# A nanobody against a DUF503 protein, edit by edit

The surface this nanobody covers is one face of a helix and a neighboring stretch of β-strand on a DUF503 domain-containing protein from a Gammaproteobacteria bacterium. The helix offers acidic side chains, a glutamine and a leucine, while the strand offers backbone groups for hydrogen bonding.

Target sequence: MESSIHVLLLVLDCHIPHAQSLKQKRAVIKSLVDRLRARLNASVAETGFLDEWQRSVIALSLVSNNRRYLQQQIDIVEQLALASSGGMTVSRIEQHWL

Starting nanobody: QVQLQESGGGLVQAGGSLRLSCAASGIIVRDAHAAWYRQTPGKQRERIAIIFRTGNPDYVDSVKGRFTISRDDAKNTMYLQMNSLIPEDTAVYYCNLARFLRTGVDQFWGRGTQVTVSS

Structure prediction before any mutation:
Amino acid sequence: MESSIHVLLLVLDCHIPHAQSLKQKRAVIKSLVDRLRARLNASVAETGFLDEWQRSVIALSLVSNNRRYLQQQIDIVEQLALASSGGMTVSRIEQHWL
Amino acid sequence: QVQLQESGGGLVQAGGSLRLSCAASGIIVRDAHAAWYRQTPGKQRERIAIIFRTGNPDYVDSVKGRFTISRDDAKNTMYLQMNSLIPEDTAVYYCNLARFLRTGVDQFWGRGTQVTVSS
């Protein structure tokens, strides 16, 4: 059986310009990671700037046999990124189709 | 060139209503996430309502049930219907469009419109 395999890697470039501690930054990032995991069937991790107060990179990967389904997941990620609180903004969502 | 123009602000008595409009040119509102922010002097700009590209709205608790965000795709315009206004709603209101691209997020802002609610 030939299978249709689509893999999407999303990379979120996150900024928390007013964070006053690593603990404060990590709480904000954890909130976003938890919401991503709750809304998506994805593997999610913070992958960059782990020790910086004002920046983070969050990566998530998704697999499906349906490309349209994955495109709809991008909409959910955009909504969660824009709904983020704690003074965090997502400056970029890179899409990598593998 | 992207331009956003707010209108509909003004002075209103407590309990009253206003409808803000944000007309956009150079960008299709339906293709972006559309939001209203407000700002009082000395405070940071606060997002109070957003309508996502999918059409789903979300609100902060302080305006939920009183304010309604909407858009008219044919007019390329978004709106904020503000009912049951209270003096604490006094602020400059800004419309905002955010569009995710491969190279980043484009954000566009209007110049703001004053809303003043008198008791």

All structures and outcomes here come from computation, and none has been measured experimentally. Numbering is sequential along each chain rather than following an antibody scheme, and residues belong to the nanobody unless assigned to the target.

At the start, His33 in CDR1 hydrogen-bonds to target Glu78 and rests against target Leu82, whose backbone hydrogen-bonds to framework Arg47. CDR2 lies along the helix, and CDR3 reaches across to the strand. Each step is compared with the baseline, the best design up to that point.

## Step 1: Ala98 to Leu and Arg102 to Glu

In CDR3, Ala98 only grazes target Leu82, and Arg102 only grazes target Arg92. The result is a large predicted gain, and both edits enter the baseline.

Leu98 now sits against target Leu82. Glu102 meets target Glu94 and Gln95, hydrogen-bonding to the latter's backbone. Phe52 also gains contact with target Leu82, and Phe100 with target Val90. Fuller burial of the helix leucine and a new hold on the strand are both plausible causes, which this step cannot separate.

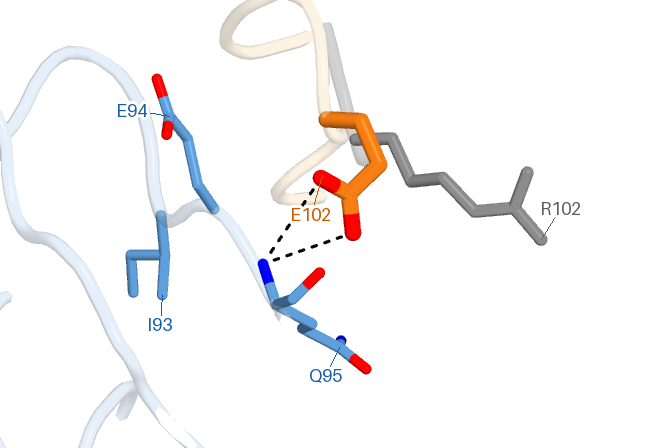
Arg102 to Glu beside target Ile93, Glu94 and Gln95, with the old side chain gray, the new one orange and target residues blue. Only one of the repeated predictions is pictured each time, with dashes for its possible hydrogen bonds; the discussion ignores those that don't recur across predictions.

## Step 2: Phe52 to Ile

Phe52 in CDR2 covers target Gln79 and Leu82. The calculation strongly disfavors the edit, so Phe52 stays. The variant cannot be placed reliably on the target, leaving no contacts to interpret. A short, branched side chain may be unable to cover the helix as a flat ring does.

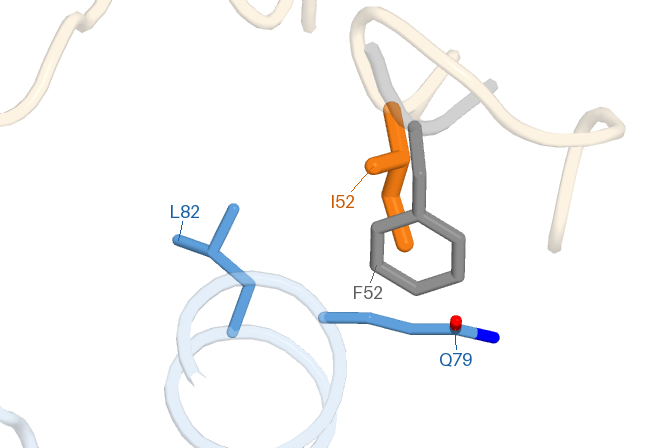
Phe52 to Ile, with target Gln79 and Leu82.

## Step 3: Asn56 to Gly and Gly104 to Pro

Asn56 in CDR2 brushes target Gln79, and Gly104 in CDR3 brushes target Ser91 and Arg92. The variant scores far below the baseline and is dropped.

Gly56 makes no lasting contact, and Pro104 remains marginal. Thr54 gains a hydrogen bond to target Asp75, but Phe100 loses its packing with target Val90, and Glu102 with target Gln95. Proline's restricted backbone may distort CDR3, although either edit could contribute.

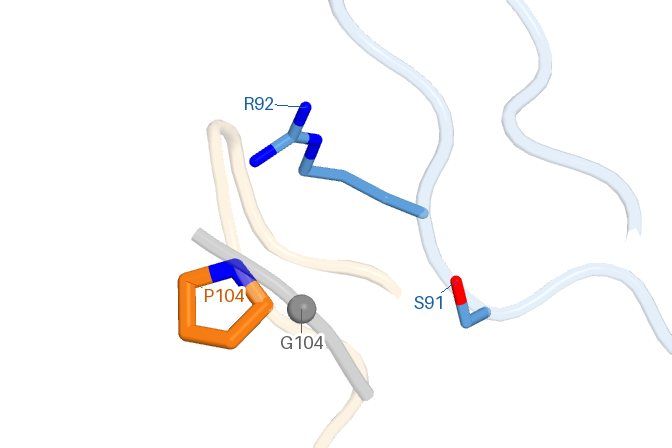
Gly104 to Pro, with target Ser91 and Arg92.

## Step 4: Gly104 to Ser

Gly104, with its faint contact to target Ser91 and Arg92, now changes alone. This brings a predicted gain, and Ser104 is carried forward.

The serine has no persistent target contact, but the interface shifts around it. Glu102 forms a backbone-to-backbone hydrogen bond with target Gln95, Phe52 reaches target Ala83, and Phe100 trades target Val90 for Arg92. Val105 loses its packing against target Ser91. Serine, less flexible than glycine yet freer than proline, may settle the loop in a better position.

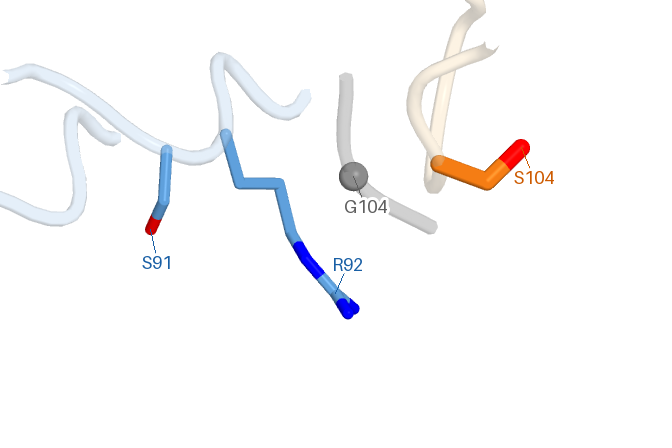
Gly104 to Ser, with target Ser91 and Arg92.

## Step 5: His33 to Tyr

His33 hydrogen-bonds to target Glu78 and leans on target Leu82. A large predicted loss follows, and the histidine is retained.

Tyr33 keeps both interactions and adds packing against target Glu78. However, Phe52 leaves target Ala83, and Thr54 and Asn56 lose the hydrogen bonds they make to target Gln79 in the baseline. The longer side chain probably nudges CDR2 away from the helix.

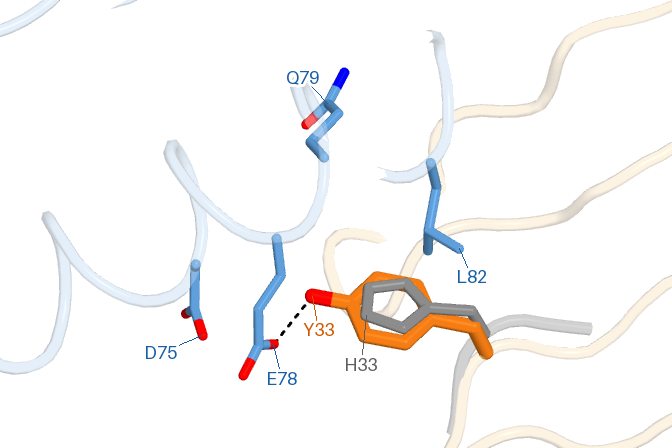
His33 to Tyr, with target Asp75, Glu78, Gln79 and Leu82.

## Step 6: Arg53 to Tyr and Leu98 to Arg

Arg53 in CDR2 forms salt bridges with target Asp75 and Glu78, while Leu98 lies against target Leu82. The pair is heavily disfavored by the calculation and is discarded.

No dependable binding geometry emerges. One edit removes a positive charge from an acidic patch and the other puts one beside a leucine, so either could be responsible.

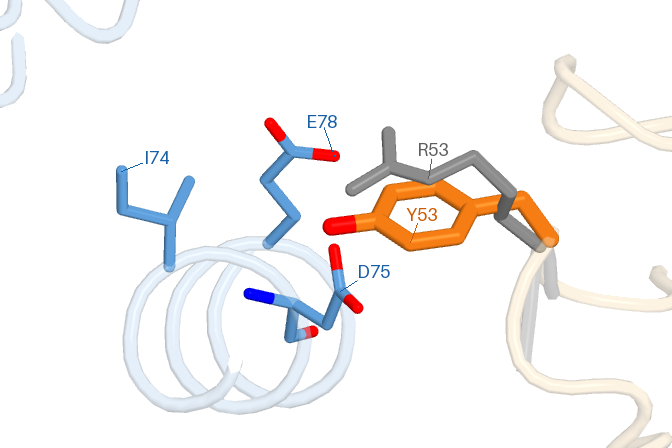
Arg53 to Tyr, with the variant laid onto the earlier design's pose near target Ile74, Asp75 and Glu78.

## Step 7: Asp106 to Glu

Asp106 in CDR3 has no regular partner on the target. The variant scores level with the baseline, which keeps Asp106. Glu106 finds no partner either, and lengthening an acid outside the interface appears to matter little.

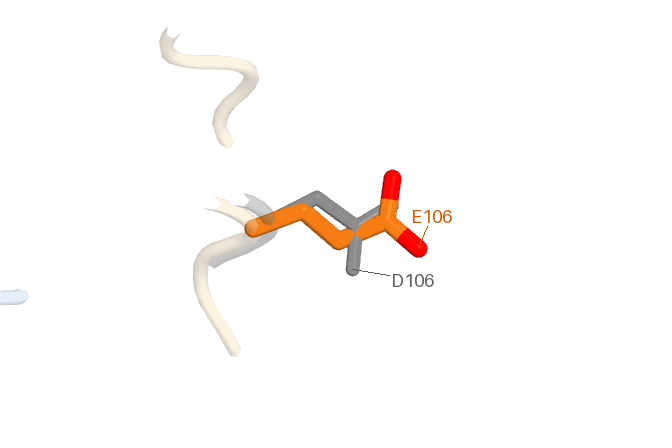
Asp106 to Glu, with no target residue close enough to be drawn.

## Step 8: Ile50 to Val

Ile50 in CDR2 touches target Leu82. The edit gives a predicted loss and is not kept. Valine, shorter by one carbon, no longer holds that contact, probably leaving a gap in the nonpolar wall around the target leucine.

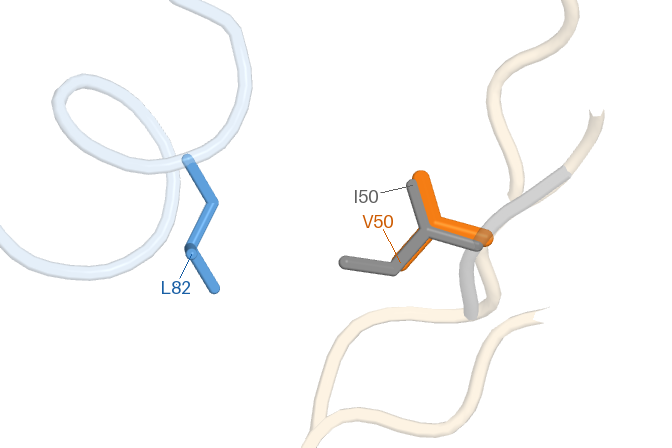
Ile50 to Val, with target Leu82.

## Step 9: Glu102 to Trp

Glu102 lies against target Gln95, and their backbones share a hydrogen bond. Tryptophan here scores far below the baseline, so Glu102 remains.

Trp102 preserves both interactions and also reaches target Trp97, so the contacts do not explain the loss. A bulky, largely nonpolar ring may simply suit this position poorly.

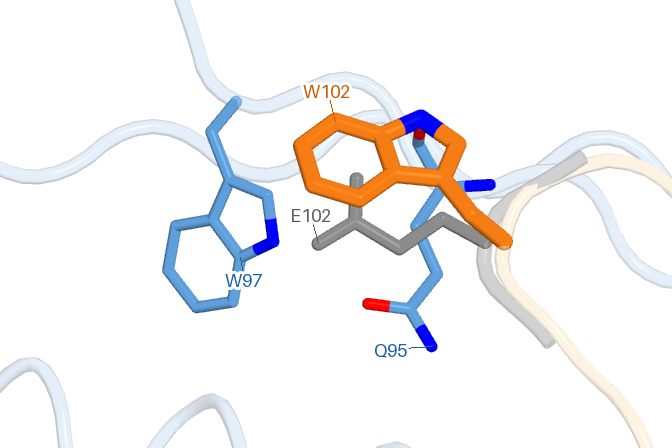
Glu102 to Trp, with target Gln95 and Trp97.

## Step 10: Asn56 to Tyr and Glu102 to Leu

Asn56 hydrogen-bonds to target Gln79, and Glu102 pairs with target Gln95. The calculation disfavors the combination, and neither edit is adopted.

Tyr56 gives up the hydrogen bond and only skims target Gln79, while Leu102 retains the glutamate's contacts. The cost could lie in the lost bond, the ring's bulk or a nonpolar side chain at position 102.

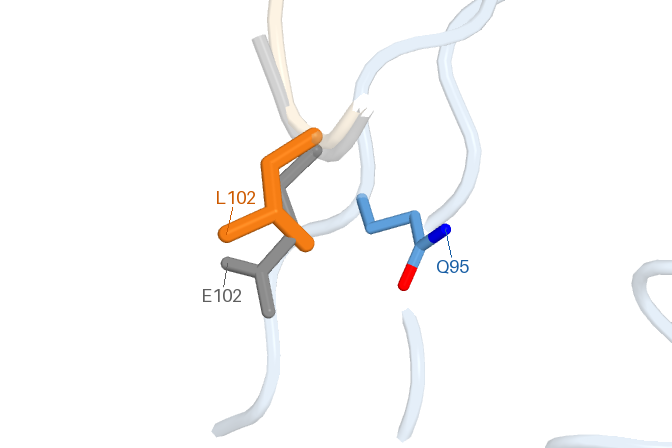
Glu102 to Leu, with target Gln95.

## Step 11: Asn56 to Gly and Gln107 to Glu

Asn56 has its hydrogen bond to target Gln79, whereas Gln107 in CDR3 has no settled target contact. There is no appreciable predicted change, and the baseline stands.

Neither new residue engages the target, and Thr54 also loses its bond to target Gln79. Unless Glu107 compensates, these hydrogen bonds appear dispensable. This also casts suspicion on Pro104 in step 3, although the baseline then was different.

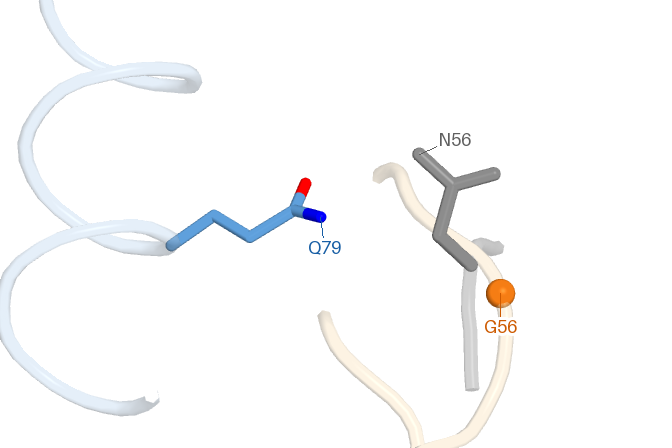
Asn56 to Gly, with target Gln79.

## Step 12: Glu102 to Arg

This edit restores the starting residue where Glu102 meets target Gln95. The calculation has no real preference, so Glu102 stays.

Arg102 keeps the backbone bond and the packing, though it comes near the like charge of target Arg67. The indifference to charge reversal suggests that this position works mainly through its backbone and accepts long, polar side chains. It also points to Leu98 as the likelier source of the gain in step 1.

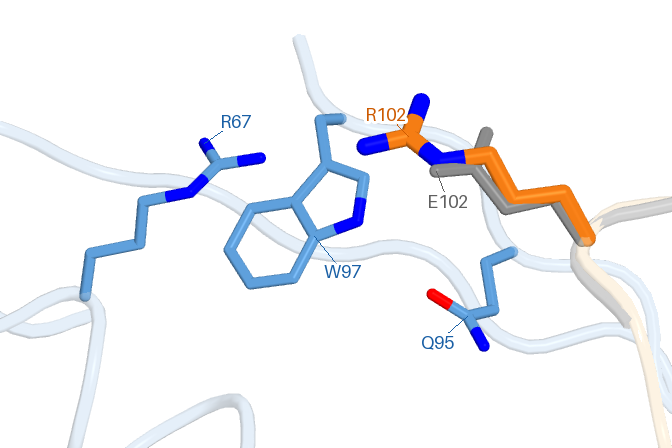
Glu102 to Arg, with target Arg67, Gln95 and Trp97.

## Step 13: Arg53 to Tyr and Phe100 to Tyr

Arg53 pairs with target Asp75 and Glu78. Phe100 spans helix and strand, touching target Glu78, Leu82, Arg92 and Ile93. The predicted loss is large, and both edits are set aside.

Tyr53 lies against both acids and hydrogen-bonds to target Asp75, but cannot form salt bridges. Tyr100 keeps the ring's contacts and adds a hydrogen bond to the backbone of target Val90. Lost charge pairing is a likely cost, though burying the hydroxyl of Tyr100 may be another.

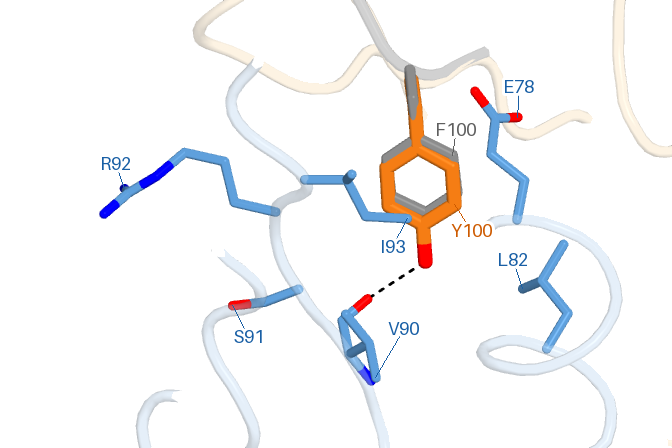
Phe100 to Tyr, with target Glu78, Leu82, Val90, Ser91, Arg92 and Ile93.

## Step 14: Phe52 to Met

Phe52 now covers target Gln79, Leu82 and Ala83. Methionine is strongly disfavored by the calculation, and the ring stays.

Met52 reaches target Gln79 and Ala83 but misses Leu82. Together with the isoleucine result, this suggests that nonpolar character is insufficient and that the ring's breadth matters.

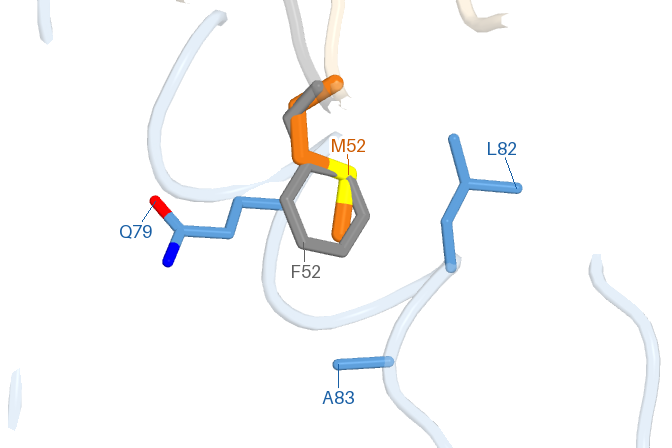
Phe52 to Met, with target Gln79, Leu82 and Ala83.

## Step 15: Leu98 to Val

Leu98 rests against target Leu82. Shortening it produces a large predicted loss, so leucine is kept.

Val98 still touches target Leu82, but the surroundings shift. Phe52 loses target Ala83, Phe100 loses target Arg92, and Asn56 loses its bond to target Gln79, while Val105 regains packing and a backbone bond with target Ser91. Leucine's reach and shape probably set how the loops sit on the target.

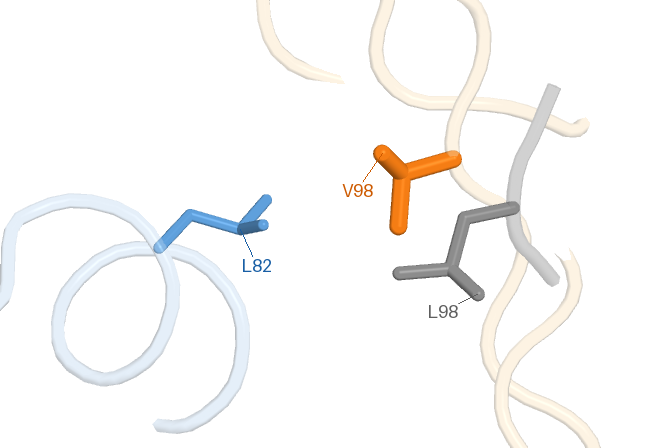
Leu98 to Val, with target Leu82.

## Step 16: Arg53 to Met and Thr103 to Asn

Arg53 holds target Asp75 and Glu78 by charge, and Thr103 in CDR3 makes only glancing contact with target Arg92 and Glu94. The variant falls far below the baseline and is not carried forward.

Met53 hardly engages the acids, and Asn103 is as peripheral as the threonine. Thr54 gains packing with target Gln79, while Ile50 loses target Leu82. The missing salt bridges are the likeliest cause, though the paired edit leaves this unproven.

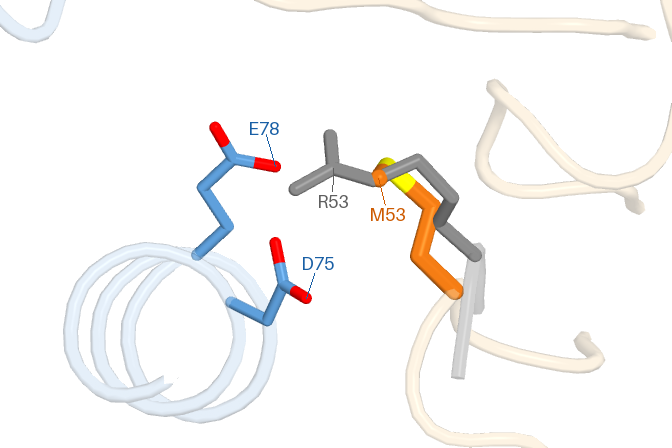
Arg53 to Met, with target Asp75 and Glu78.

## Step 17: Thr103 to Arg

Thr103 sits at the fringe of target Arg92 and Glu94. The calculation favors arginine here, and it joins the baseline.

Arg103 lies along target Glu94 and His96, hydrogen-bonding to His96 and to the backbone of target Gln95. Its length apparently reaches strand surface that threonine cannot, and its charge may complement the nearby glutamate.

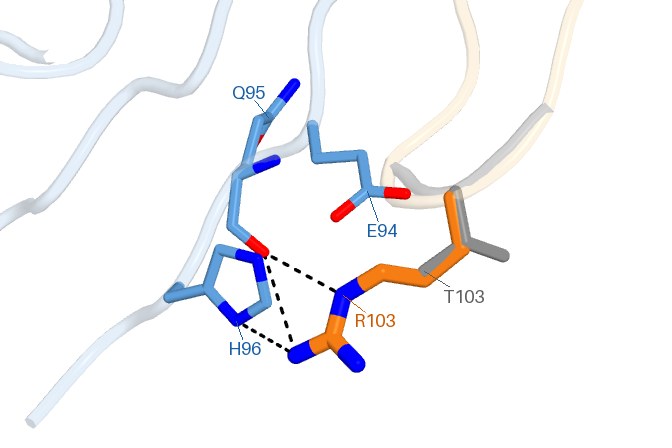
Thr103 to Arg, with target Glu94, Gln95 and His96.

## Step 18: Arg103 to Lys

Arg103 engages target Glu94, Gln95 and His96. Lysine scores about the same, and Arg103 is retained.

Lys103 keeps the packing and the bond to the backbone of target Gln95, but lacks the hydrogen bond to target His96. Length and positive charge therefore seem more important than that bond.

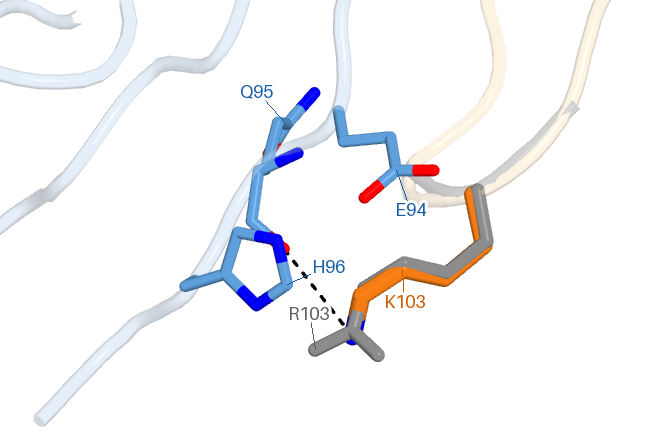
Arg103 to Lys, with target Glu94, Gln95 and His96.

## Step 19: Phe100 to Met

Phe100 nestles among target Glu78, Leu82, Arg92 and Ile93. The edit brings a large predicted loss and is dropped.

Met100 loses target Arg92, which Val105 picks up. Phe52 also slips from target Ala83, and Arg103 from target Glu94. A flexible chain probably braces the space between helix and strand less well than a rigid ring.

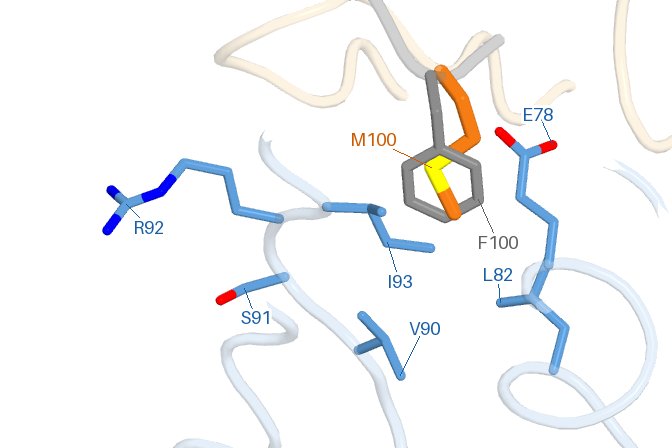
Phe100 to Met, with target Glu78, Leu82, Val90, Ser91, Arg92 and Ile93.

## The resulting design

The best design is the baseline from step 17, carrying Ala98 to Leu, Arg102 to Glu, Thr103 to Arg and Gly104 to Ser. It scores far above the starting nanobody, and its interface is predicted with confidence.

Final sequence: QVQLQESGGGLVQAGGSLRLSCAASGIIVRDAHAAWYRQTPGKQRERIAIIFRTGNPDYVDSVKGRFTISRDDAKNTMYLQMNSLIPEDTAVYYCNLLRFLERSVDQFWGRGTQVTVSS

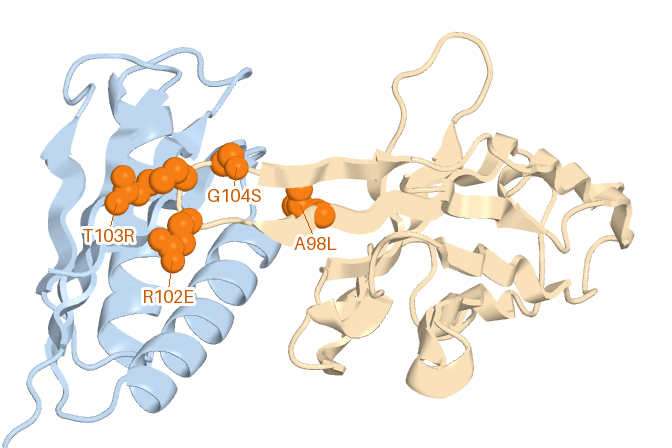
The whole final complex, with the target pale blue, the nanobody pale orange and the side chains that differ from the start as orange spheres.

## What this target wants from a binder

On the helix, the predictions favor close enclosure of target Leu82. That means phenylalanine at positions 52 and 100, leucine at 98, and the compact His33, which also hydrogen-bonds to target Glu78. Isoleucine is preferred to valine at 50, although it is not among the final model's firm contacts. Target Asp75 and Glu78 appear to want the positive charge of Arg53: every variant without it scores far lower, though each carries a second edit.

On the strand, the predictions favor backbone pairing between position 102 and target Gln95, with glutamate or arginine serving about equally. Position 103 suits a long, basic side chain that reaches target Glu94 and His96. Serine is favored at 104, probably for loop shape.

The calculations argue against shorter or non-aromatic replacements around target Leu82, tyrosine at 33, tryptophan at 102 and, less certainly, proline at 104. Positions 106 and 107 and the hydrogen bonds to target Gln79 appear more forgiving. An added contact does not by itself bring a predicted gain, so each edit is best judged by how the whole interface sits afterward.